The starting design is a 64-residue helical minibinder, modelled against peptide-methionine (S)-S-oxide reductase from Paenibacillus, an enzyme that repairs oxidized methionine.

Target sequence: MGNETIRLGMGCFWGPEAWIGAMEGVVGTMAGLAGGQSEDPGYRQPADHSETVQVVYDEAVLLLEQLLEQFWQRHRPAAINGYRAEPRYRSLILCTNEPQLQVAQQLQQADEARKETIIRLDTTFYPVDERHQKYYLQRQPDVLEQLVELYEATVSDWDVKALDTTLAARLNGWTRQQTTVERIRAELPSWPEPLEPLMQQRYEQLLDTMIDRSVANEN

Starting design: MDEEDQDILENNYDMFIEELEIVLEDFEENKGGDPEEYYKFIKEFLRITRKFLEFLSAFLRRRR

This is the structural model for those sequences.
């Protein structure tokens, strides 16, 4: 399979879910708790787990090295460790297979600033409630409403949540100026779901609305 | 401010806001007219605020 999964902790997961979601090759993001030993953690009581973003990515498009270079460029591991009073906020790379672990450890050794990041094999992940997913997108109710309506209009929409889609990840990043409508549009032909002509047309129509909104927000 | 400094600042701001939202939600659910819950809330609020101020102080000194 071309898709890989990894979980990354670097403080509050709001911003990271957005900029990761904007990256070409990222198939999806999900905010959640991981890295601890406790069973059944919750958002308000994470126990020994940390906030992480689960990243599903197509390794044929996005190399793990590229993702992890961005991970380390976007935070300071030592600052995260000094800020936290509880395990909720840790600099953390949770690998789901040994090749990922080897890449992460090798990249960590290349730069002393990276030494505080905790790197381990750990496949356990506890998603947080929907209200915490795509935090910034959900603060754009007009965009969110259009996205939800697009998926509710398709047959069997209750099986596919609008917030769990590649488009939702990109729009979350777009709200934070981490990508553009032009770049999202250019990617559409390569995504599995927009391969059907009708679905691609619906995505294009939604993006046309965002072009008007993007101009207003950027100015 | 360069891109790296902006990311660091926003990350710390988000942690500050997230912790406040959690403390407020906890307080709203538990207050029930209990003075100890109000005291607990204020202590947590001050602790969280102090952490962010300490970050900002260090952040501003680095940029001089």
């Amino acid at each position: 399979m071309g898709n890989e999964t990894i979980r990354l902790g670097m403080g509050c997961f709001w911003g990271p879910e957005a900029w990761i979601g904007a990256m070409e090759g990222v198939v999806g993001t999900m905010a959640g708790l991981a890295g601890g030993q406790s069973e059944d953690p919750g958002y308000r009581q994470p126990a020994d787990h940390s906030e992480t973003v689960q990243v599903v990515y197509d390794e044929a498009v996005l190399l793990l090295e590229q993702l992890l270079e961005q991970f380390w460029q976007r935070h300071r591991p030592a600052a995260i460790n000094g800020y936290r009073a509880e395990p909720r906020y840790r600099s953390l790379i949770l690998c789901t297979n040994e090749p990922q672990l080897q890449v992460a450890q090798q990249l960590q050794q290349a730069d002393e600033a990276r030494k505080e990041t905790i790197i381990r094999l750990d496949t356990t992940f506890y998603p947080v409630d929907e209200r915490h997913q795509k935090y910034y997108l959900q603060r754009q109710p007009d965009v969110l409403e259009q996205l939800v309506e697009l998926y509710e209009a398709t047959v069997s929409d209750w099986d596919v949540k609008a917030l769990d889609t590649t488009l939702a990840a990109r729009l979350n990043g777009w709200t934070r100026q981490q990508t553009t409508v032009e770049r999202i549009r250019a990617e559409l032909p390569s995504w599995p779901e927009p391969l059907e002509p009708l679905m691609q047309q619906r995505y294009e129509q939604l993006l046309d609305t965002m072009i008007d909104r993007s101009v207003a927000n950027e100015n | 401010m360069d891109e790296e400094d902006q990311d660091i600042l926003e990350n710390n701001y988000d942690m500050f806001i997230e912790e406040l939202e959690i403390v407020l939600e906890d307080f709203e659910e538990n207050k029930g007219g209990d003075p100890e819950e109000y005291y607990k809330f204020i202590k947590e609020f001050l602790r969280i605020t102090r952490k962010f101020l300490e970050f900002l102080s260090a952040f501003l000194r680095r940029r001089r």

The binder lays its first helix across a site made largely of loops. In the middle, binder residues Asp14, Met15, Glu18 and Glu19 meet the target's Cys12 and an aromatic patch that includes Trp14, Tyr43, Tyr83 and Tyr89. Toward either end, acidic side chains pair with the target's Arg44, Arg74, Arg76, Arg131 and Arg176. The second helix contributes Lys51, which rests against the target's Tyr83.

All structures and outcomes here come from a structure prediction model, and none has been tested experimentally. Each variant is compared with its parent, the best design up to that point. Mutated residues always belong to the binder, and the partners they contact belong to the target.

The variant with Asp14 to Met, Glu21 to Leu, Asp26 to Met and Glu29 to Gln shows much poorer predicted binding. Asp14 and Glu21 had hydrogen-bonded to the target's Tyr136 and Tyr135, while Asp26 and Glu29 formed salt bridges with Arg44. With these charges gone the binder settles elsewhere: Met14 lies against Tyr83 and Tyr89, Leu21 meets Ala79, Met26 grazes Arg76, and Gln29 finds no lasting partner. The acids may have held the helix in register.

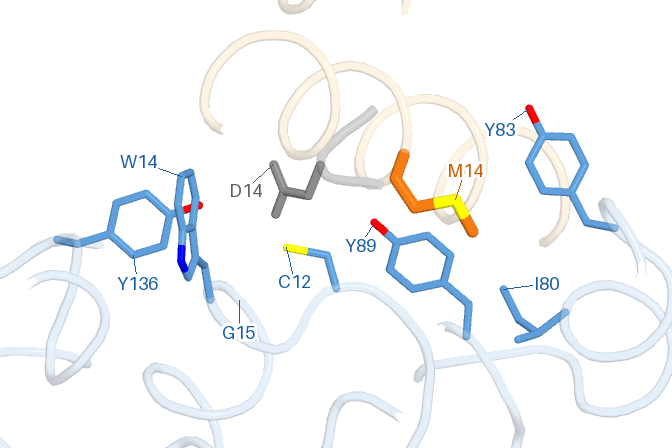
Asp14 to Met, with the old side chain in gray, the new one in orange, and target residues including Trp14, Tyr83, Tyr89 and Tyr136 in blue. Only one of the repeated predictions is pictured each time, with dashes for its possible hydrogen bonds; some don't hold up in repeat predictions, and the text doesn't count them.

For Glu18 to Asp with Glu19 to Ser, the model predicts impaired binding. Asp18 keeps the hydrogen bonds to the target's Tyr43 and Tyr89, but the shorter side chain no longer nestles against Tyr43. Ser19 bonds to Tyr89 where Glu19 bonded to Tyr83. The binder's Asn12 and Phe16 pick up Tyr83, while its Glu21 loses Tyr135. These mixed changes do not single out either mutation.

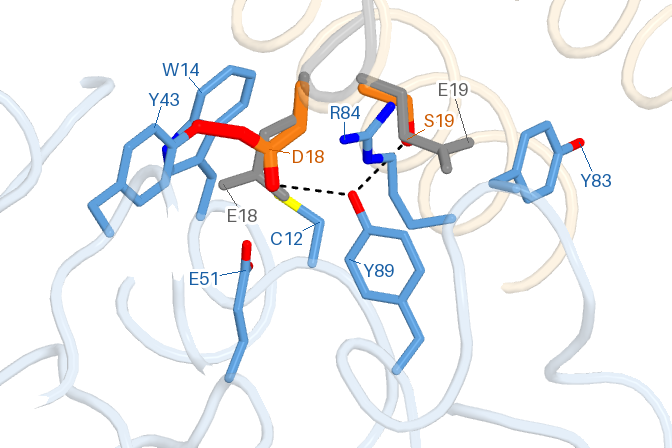
Glu18 to Asp and Glu19 to Ser, near the target's Trp14, Tyr43, Tyr83 and Tyr89.

Together, Met15 to Trp, Glu19 to Lys, Ile22 to Phe and Asp26 to Phe severely compromise predicted affinity. The model cannot place this binder reliably, so there are no new contacts to read. In the parent, Met15 fits among the target's Cys12, Ile80, Tyr83 and Tyr89, where a rigid indole may be too large. The set also reverses a charge, adds bulk beside Tyr43 and removes an acid from Arg44.

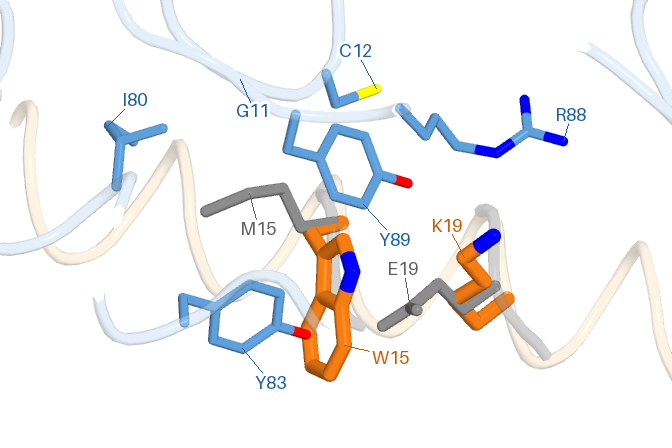
Met15 to Trp and Glu19 to Lys, overlaid on the parent's pose near the target's Cys12, Ile80, Tyr83 and Tyr89.

Introduced into the parent, Glu4 to Trp and Lys51 to Phe produce a large loss in predicted binding, with no dependable pose. Glu4 had formed a salt bridge with the target's Arg76, and Lys51 had leaned on Tyr83. Aromatic rings can stack against both kinds of partner, but these positions may be better served by flexible, polar side chains.

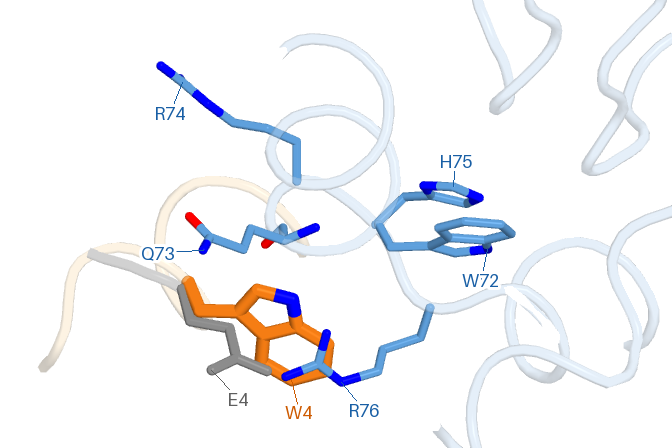
Glu4 to Trp, overlaid on the parent's pose beside the target's Trp72 through Arg76.

Against the target, the variant with Glu10 to Lys and Glu19 to Asp is predicted to perform far worse than the parent. Its placement is uncertain. Lys10 puts a positive charge where Glu10 paired with the target's Arg176, which could turn attraction into repulsion. Asp19 keeps its charge but has less reach toward Tyr83.

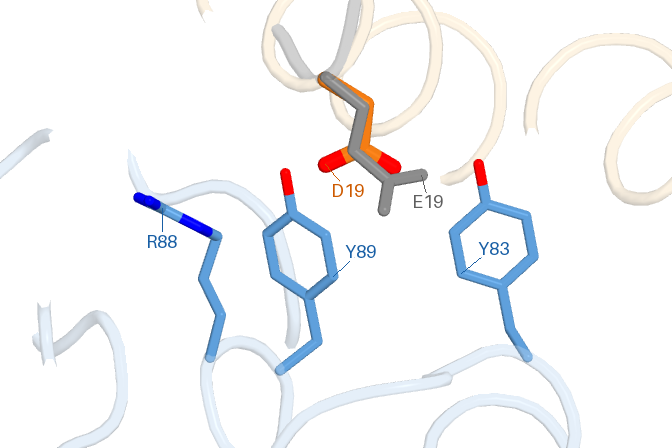
Glu19 to Asp, overlaid on the parent's pose near the target's Tyr83, Arg88 and Tyr89.

The variant combining Ile8 to Val, Asn11 to Gly, Met15 to Asn and Asp26 to Asn shows much weaker modelled binding and no trustworthy pose. The mutations trim the side chain facing the target's Arg76, replace a central hydrophobic residue and neutralize a partner of Arg44. Asn11 made only glancing contacts, but glycine there could loosen the helix.

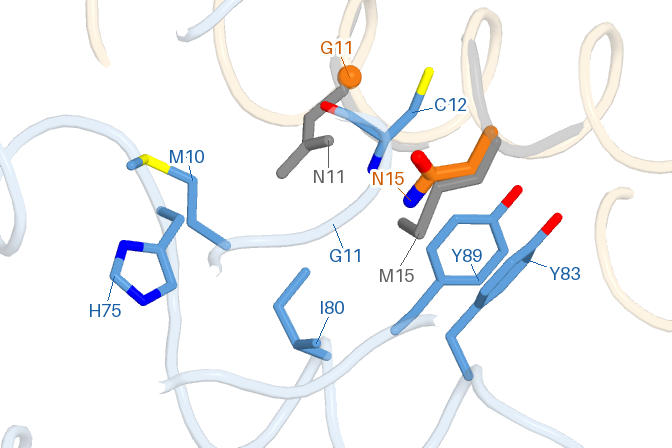
Met15 to Asn and Asn11 to Gly, overlaid on the parent's pose near the target's Cys12, His75, Ile80 and Tyr89.

For Glu4 to Gln, Met15 to Ile, Asp26 to Asn and Glu29 to Asp, the prediction is greatly impaired binding. Again the model finds no convincing placement. Of the acids that paired with the target's Arg76 and Arg44, Glu4 and Asp26 are neutralized and Glu29 is shortened. Isoleucine also branches close to the backbone, so it may fit badly where methionine could bend.

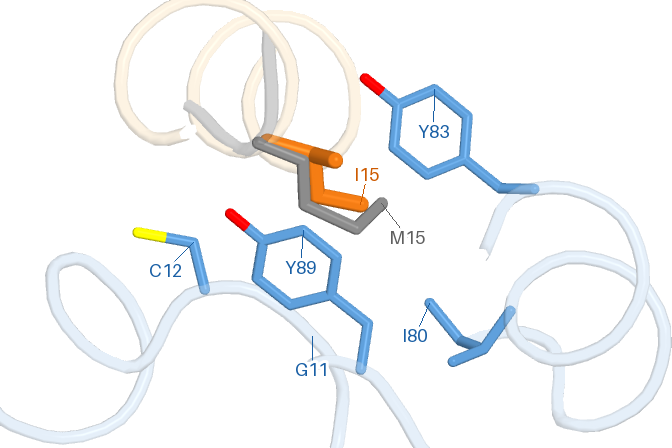
Met15 to Ile, overlaid on the parent's pose among the target's Cys12, Ile80, Tyr83 and Tyr89.

Asn11 to Gly and Met15 to Ile together sharply reduce predicted affinity. The binder adopts a different pose, with Ile15 against the target's Tyr43 and Arg88, away from the pocket Met15 occupied, and Gly11 brushing Trp14 and Tyr43. No charge has changed, which suggests that shape or helix stability matters here too.

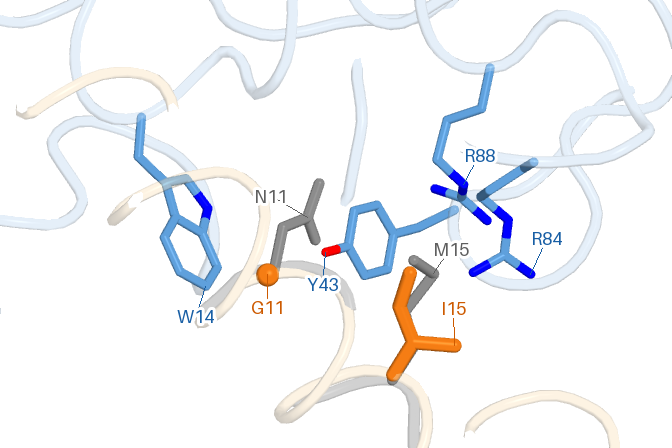
Met15 to Ile and Asn11 to Gly, with the parent laid onto the new pose near the target's Trp14, Tyr43, Arg84 and Arg88.

Introduced into the parent, Glu4 to Gln, Ile8 to Val, Arg47 to Glu and Lys51 to Arg produce a gain in predicted binding. Gln4 gives up its salt bridge but stays against the target's Arg76 and hydrogen-bonds to the backbone of Trp72, Gln73 and His75. Its amide can donate hydrogen bonds, which a charged carboxylate cannot. The binder's Asp5 takes over the salt bridge, and Val8 touches His75 as well as Arg76. Position 47 has no steady partner before or after, and Arg51 leaves Tyr83 to sit near the like-charged Arg84.

The new backbone bonds are a plausible source of the gain, though no mutation is isolated, and Gln4 and Val8 each appeared earlier in a poorly ranked set. All four mutations carry forward into the new parent.

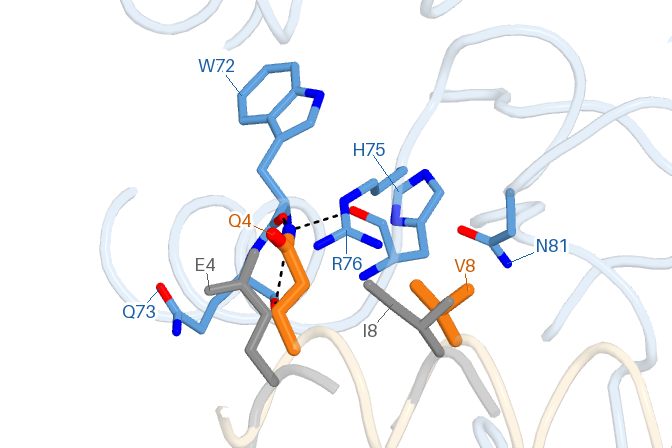
Glu4 to Gln and Ile8 to Val, beside the target's Trp72, Gln73, His75 and Arg76.

The variant with Val8 to Leu, Glu18 to Asp, Glu21 to Val and Phe52 to Leu is predicted to perform far worse than this parent. Leu8 loses touch with the target's His75, yet Asp18 keeps its partners and adds a backbone hydrogen bond to Tyr43. Position 21 only skims the target either way, and position 52 makes no steady contact. The contacts do not explain so large a drop.

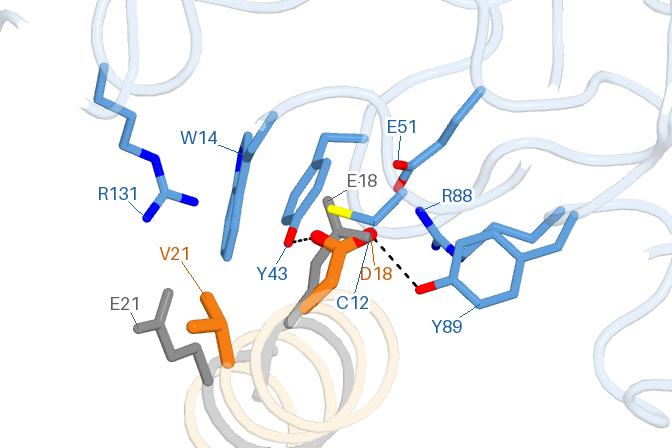
Glu18 to Asp and Glu21 to Val, near the target's Trp14, Tyr43, Tyr89 and Arg131.

The variant carrying Asp7 to Pro, Ile22 to Thr, Glu25 to Phe and Asp26 to Glu shows much poorer predicted binding. Pro7 still touches the target's Arg74 but cannot form a salt bridge, and it may distort the helix. Phe25 trades the bridge to Arg131 for contact with Arg44, while Thr22 and Glu26 only graze Tyr43 and Arg44, respectively. Even the unchanged Glu10 and Glu29 lose their salt bridges, suggesting a loosened grip along the helix.

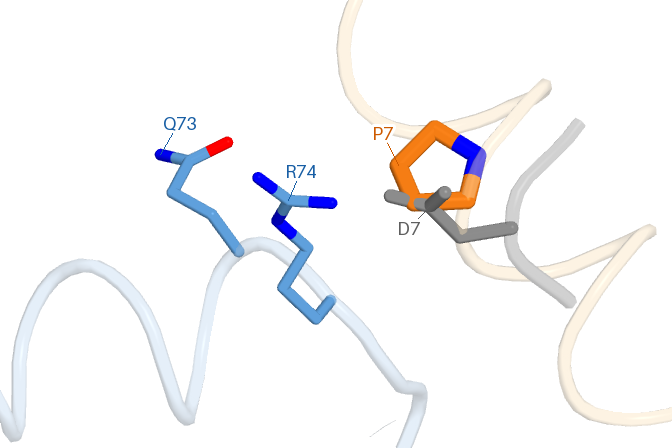
Asp7 to Pro, beside the target's Gln73 and Arg74.

For Met15 to Ser with Val23 to Ala, the model predicts essentially unaltered binding. Ser15 gives up methionine's contact with the target's Ile80 but stays against Tyr89. It hydrogen-bonds to the backbone of Cys12, and its own backbone bonds to Tyr89. Position 23 has no steady partner in either design. Well-placed polar bonds apparently can stand in for hydrophobic contact here. The parent is kept.

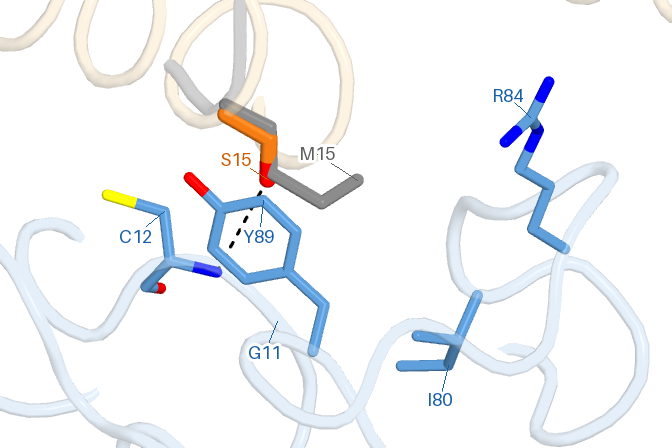
Met15 to Ser, near the target's Cys12, Ile80 and Tyr89.

Met15 to Trp and Ile22 to Phe severely compromise predicted affinity, leaving no reliable pose. Met15 had fitted against the target's Cys12, Ile80 and Tyr89, and Ile22 against Tyr43 and Arg44. This pair appeared earlier alongside charge changes and fares badly without them too, so crowding at one or both positions is a reasonable inference.

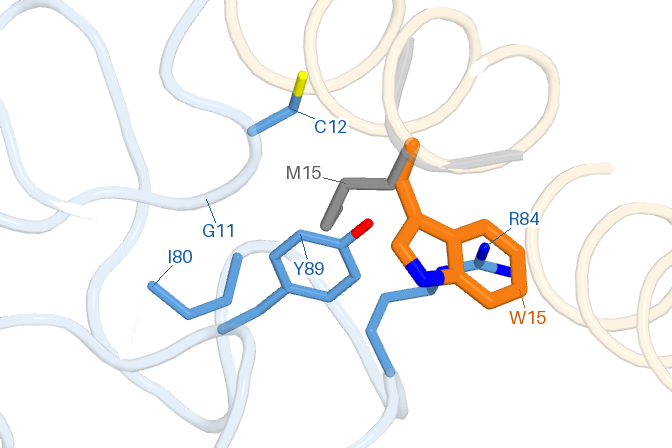
Met15 to Trp, overlaid on the parent's pose near the target's Cys12, Ile80 and Tyr89.

Introduced into the parent, Glu19 to Asp and Glu25 to Arg produce a large loss in predicted binding. Glu19 had paired with the target's Arg84, and Glu25 with Arg131. The binder shifts to another pose, where Asp19 pairs with Arg44 and Arg25 has no lasting partner. Repulsion from Arg131 could contribute, although Asp19 has now featured in two heavy losses.

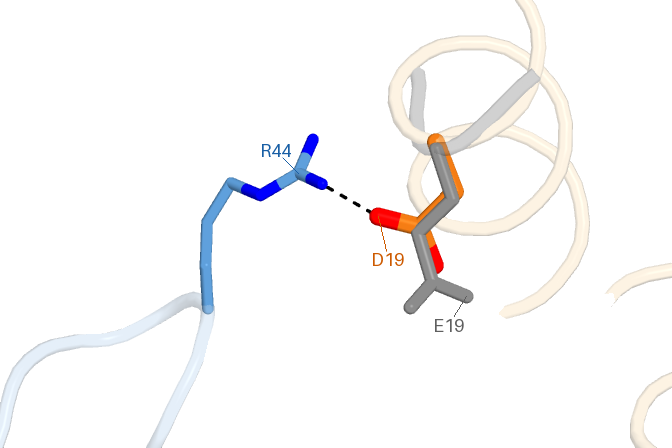
Glu19 to Asp, with the parent laid onto the new pose beside the target's Arg44.

Against the target, the variant with Met15 to Ser and Glu19 to Ser is predicted to perform better than the parent. Ser15 again bonds to the target's Cys12 backbone and to Tyr89. Ser19 exchanges the Arg84 salt bridge for a hydrogen bond to Tyr89, and both serines lie against Tyr83. Elsewhere, the binder's Asn12 gains hydrogen bonds to Tyr83 and the Ala79 backbone, Gln4 bonds to Arg76, and Arg51 no longer sits close to Arg84.

Two small side chains may let the helix seat more snugly against the tyrosine-bearing loop. Context seems to matter, since Ser15 with Ala23 was neutral and Ser19 with Asp18 was worse. Both serines carry forward into the new parent.

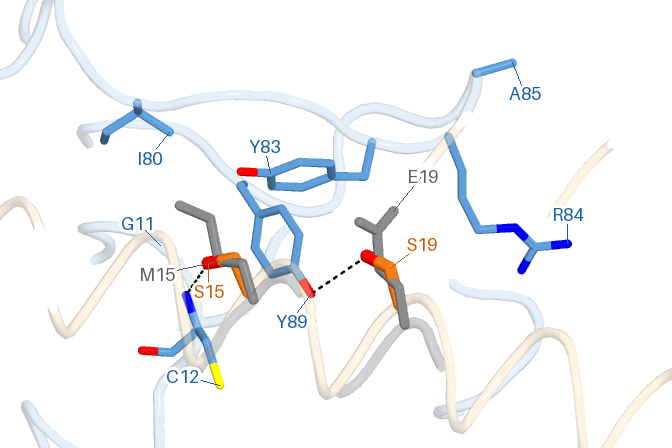
Met15 to Ser and Glu19 to Ser, near the target's Cys12, Tyr83, Arg84 and Tyr89.

The variant with Glu10 to Lys, Val23 to Ala, Glu25 to Leu and Glu29 to Tyr shows much poorer predicted binding and cannot be placed with confidence. It removes the acids paired with the target's Arg176, Arg131 and Arg44, and trims Val23, which in this parent touches Arg84. The lost charge pairing is a likely cause.

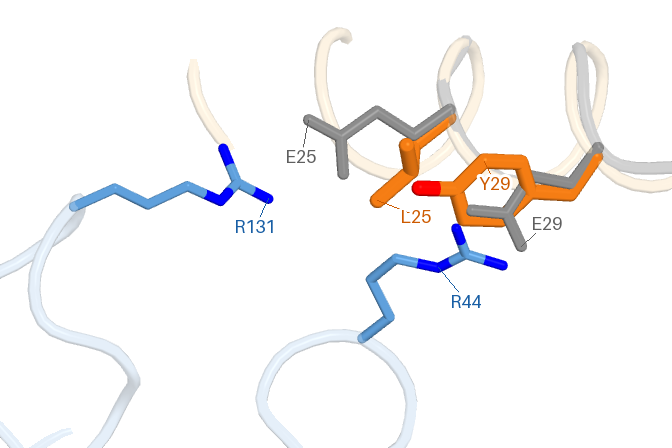
Glu25 to Leu and Glu29 to Tyr, overlaid on the parent's pose near the target's Arg44 and Arg131.

The best design overall is therefore the two-serine variant, which ranks above the start and has a confidently predicted interface. It carries Glu4 to Gln, Ile8 to Val, Met15 to Ser, Glu19 to Ser, Arg47 to Glu and Lys51 to Arg.

Final design: MDEQDQDVLENNYDSFIESLEIVLEDFEENKGGDPEEYYKFIKEFLEITRRFLEFLSAFLRRRR

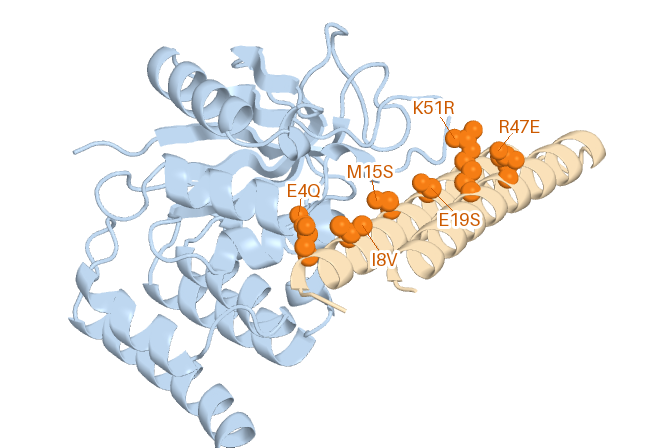
The final complex, with the target in pale blue, the binder in pale orange, and side chains that differ from the start as orange spheres.

For this target, the predictions favor an acidic helix with a compact, polar middle. Acids at binder positions 5, 7, 10, 25, 26 and 29 meet the target's surrounding arginines. In the center, Asp14 and Glu18 lie against the target's Cys12 and Trp14 while hydrogen-bonding to tyrosines, and serines at 15 and 19 fit against Tyr83 and Tyr89, supported by the binder's Asn12. Position 4 suits an amide that can reach the target's backbone, and positions 8 and 22 suit modest aliphatic side chains. From the second helix, Ile48, Arg51 and Phe52 rest against the target's Tyr83, and Glu44 pairs with Arg84.

The predictions disfavor stripping several acids at once, reversing the charge at 10 or 25, placing large rings at 4, 15 or 22, and putting glycine or proline in the binding helix. Variants with Ile or Asn at 15, or Asp at 18 or 19, also fare poorly. Because every variant changes several residues, these preferences are firmer for the combinations than for any single mutation.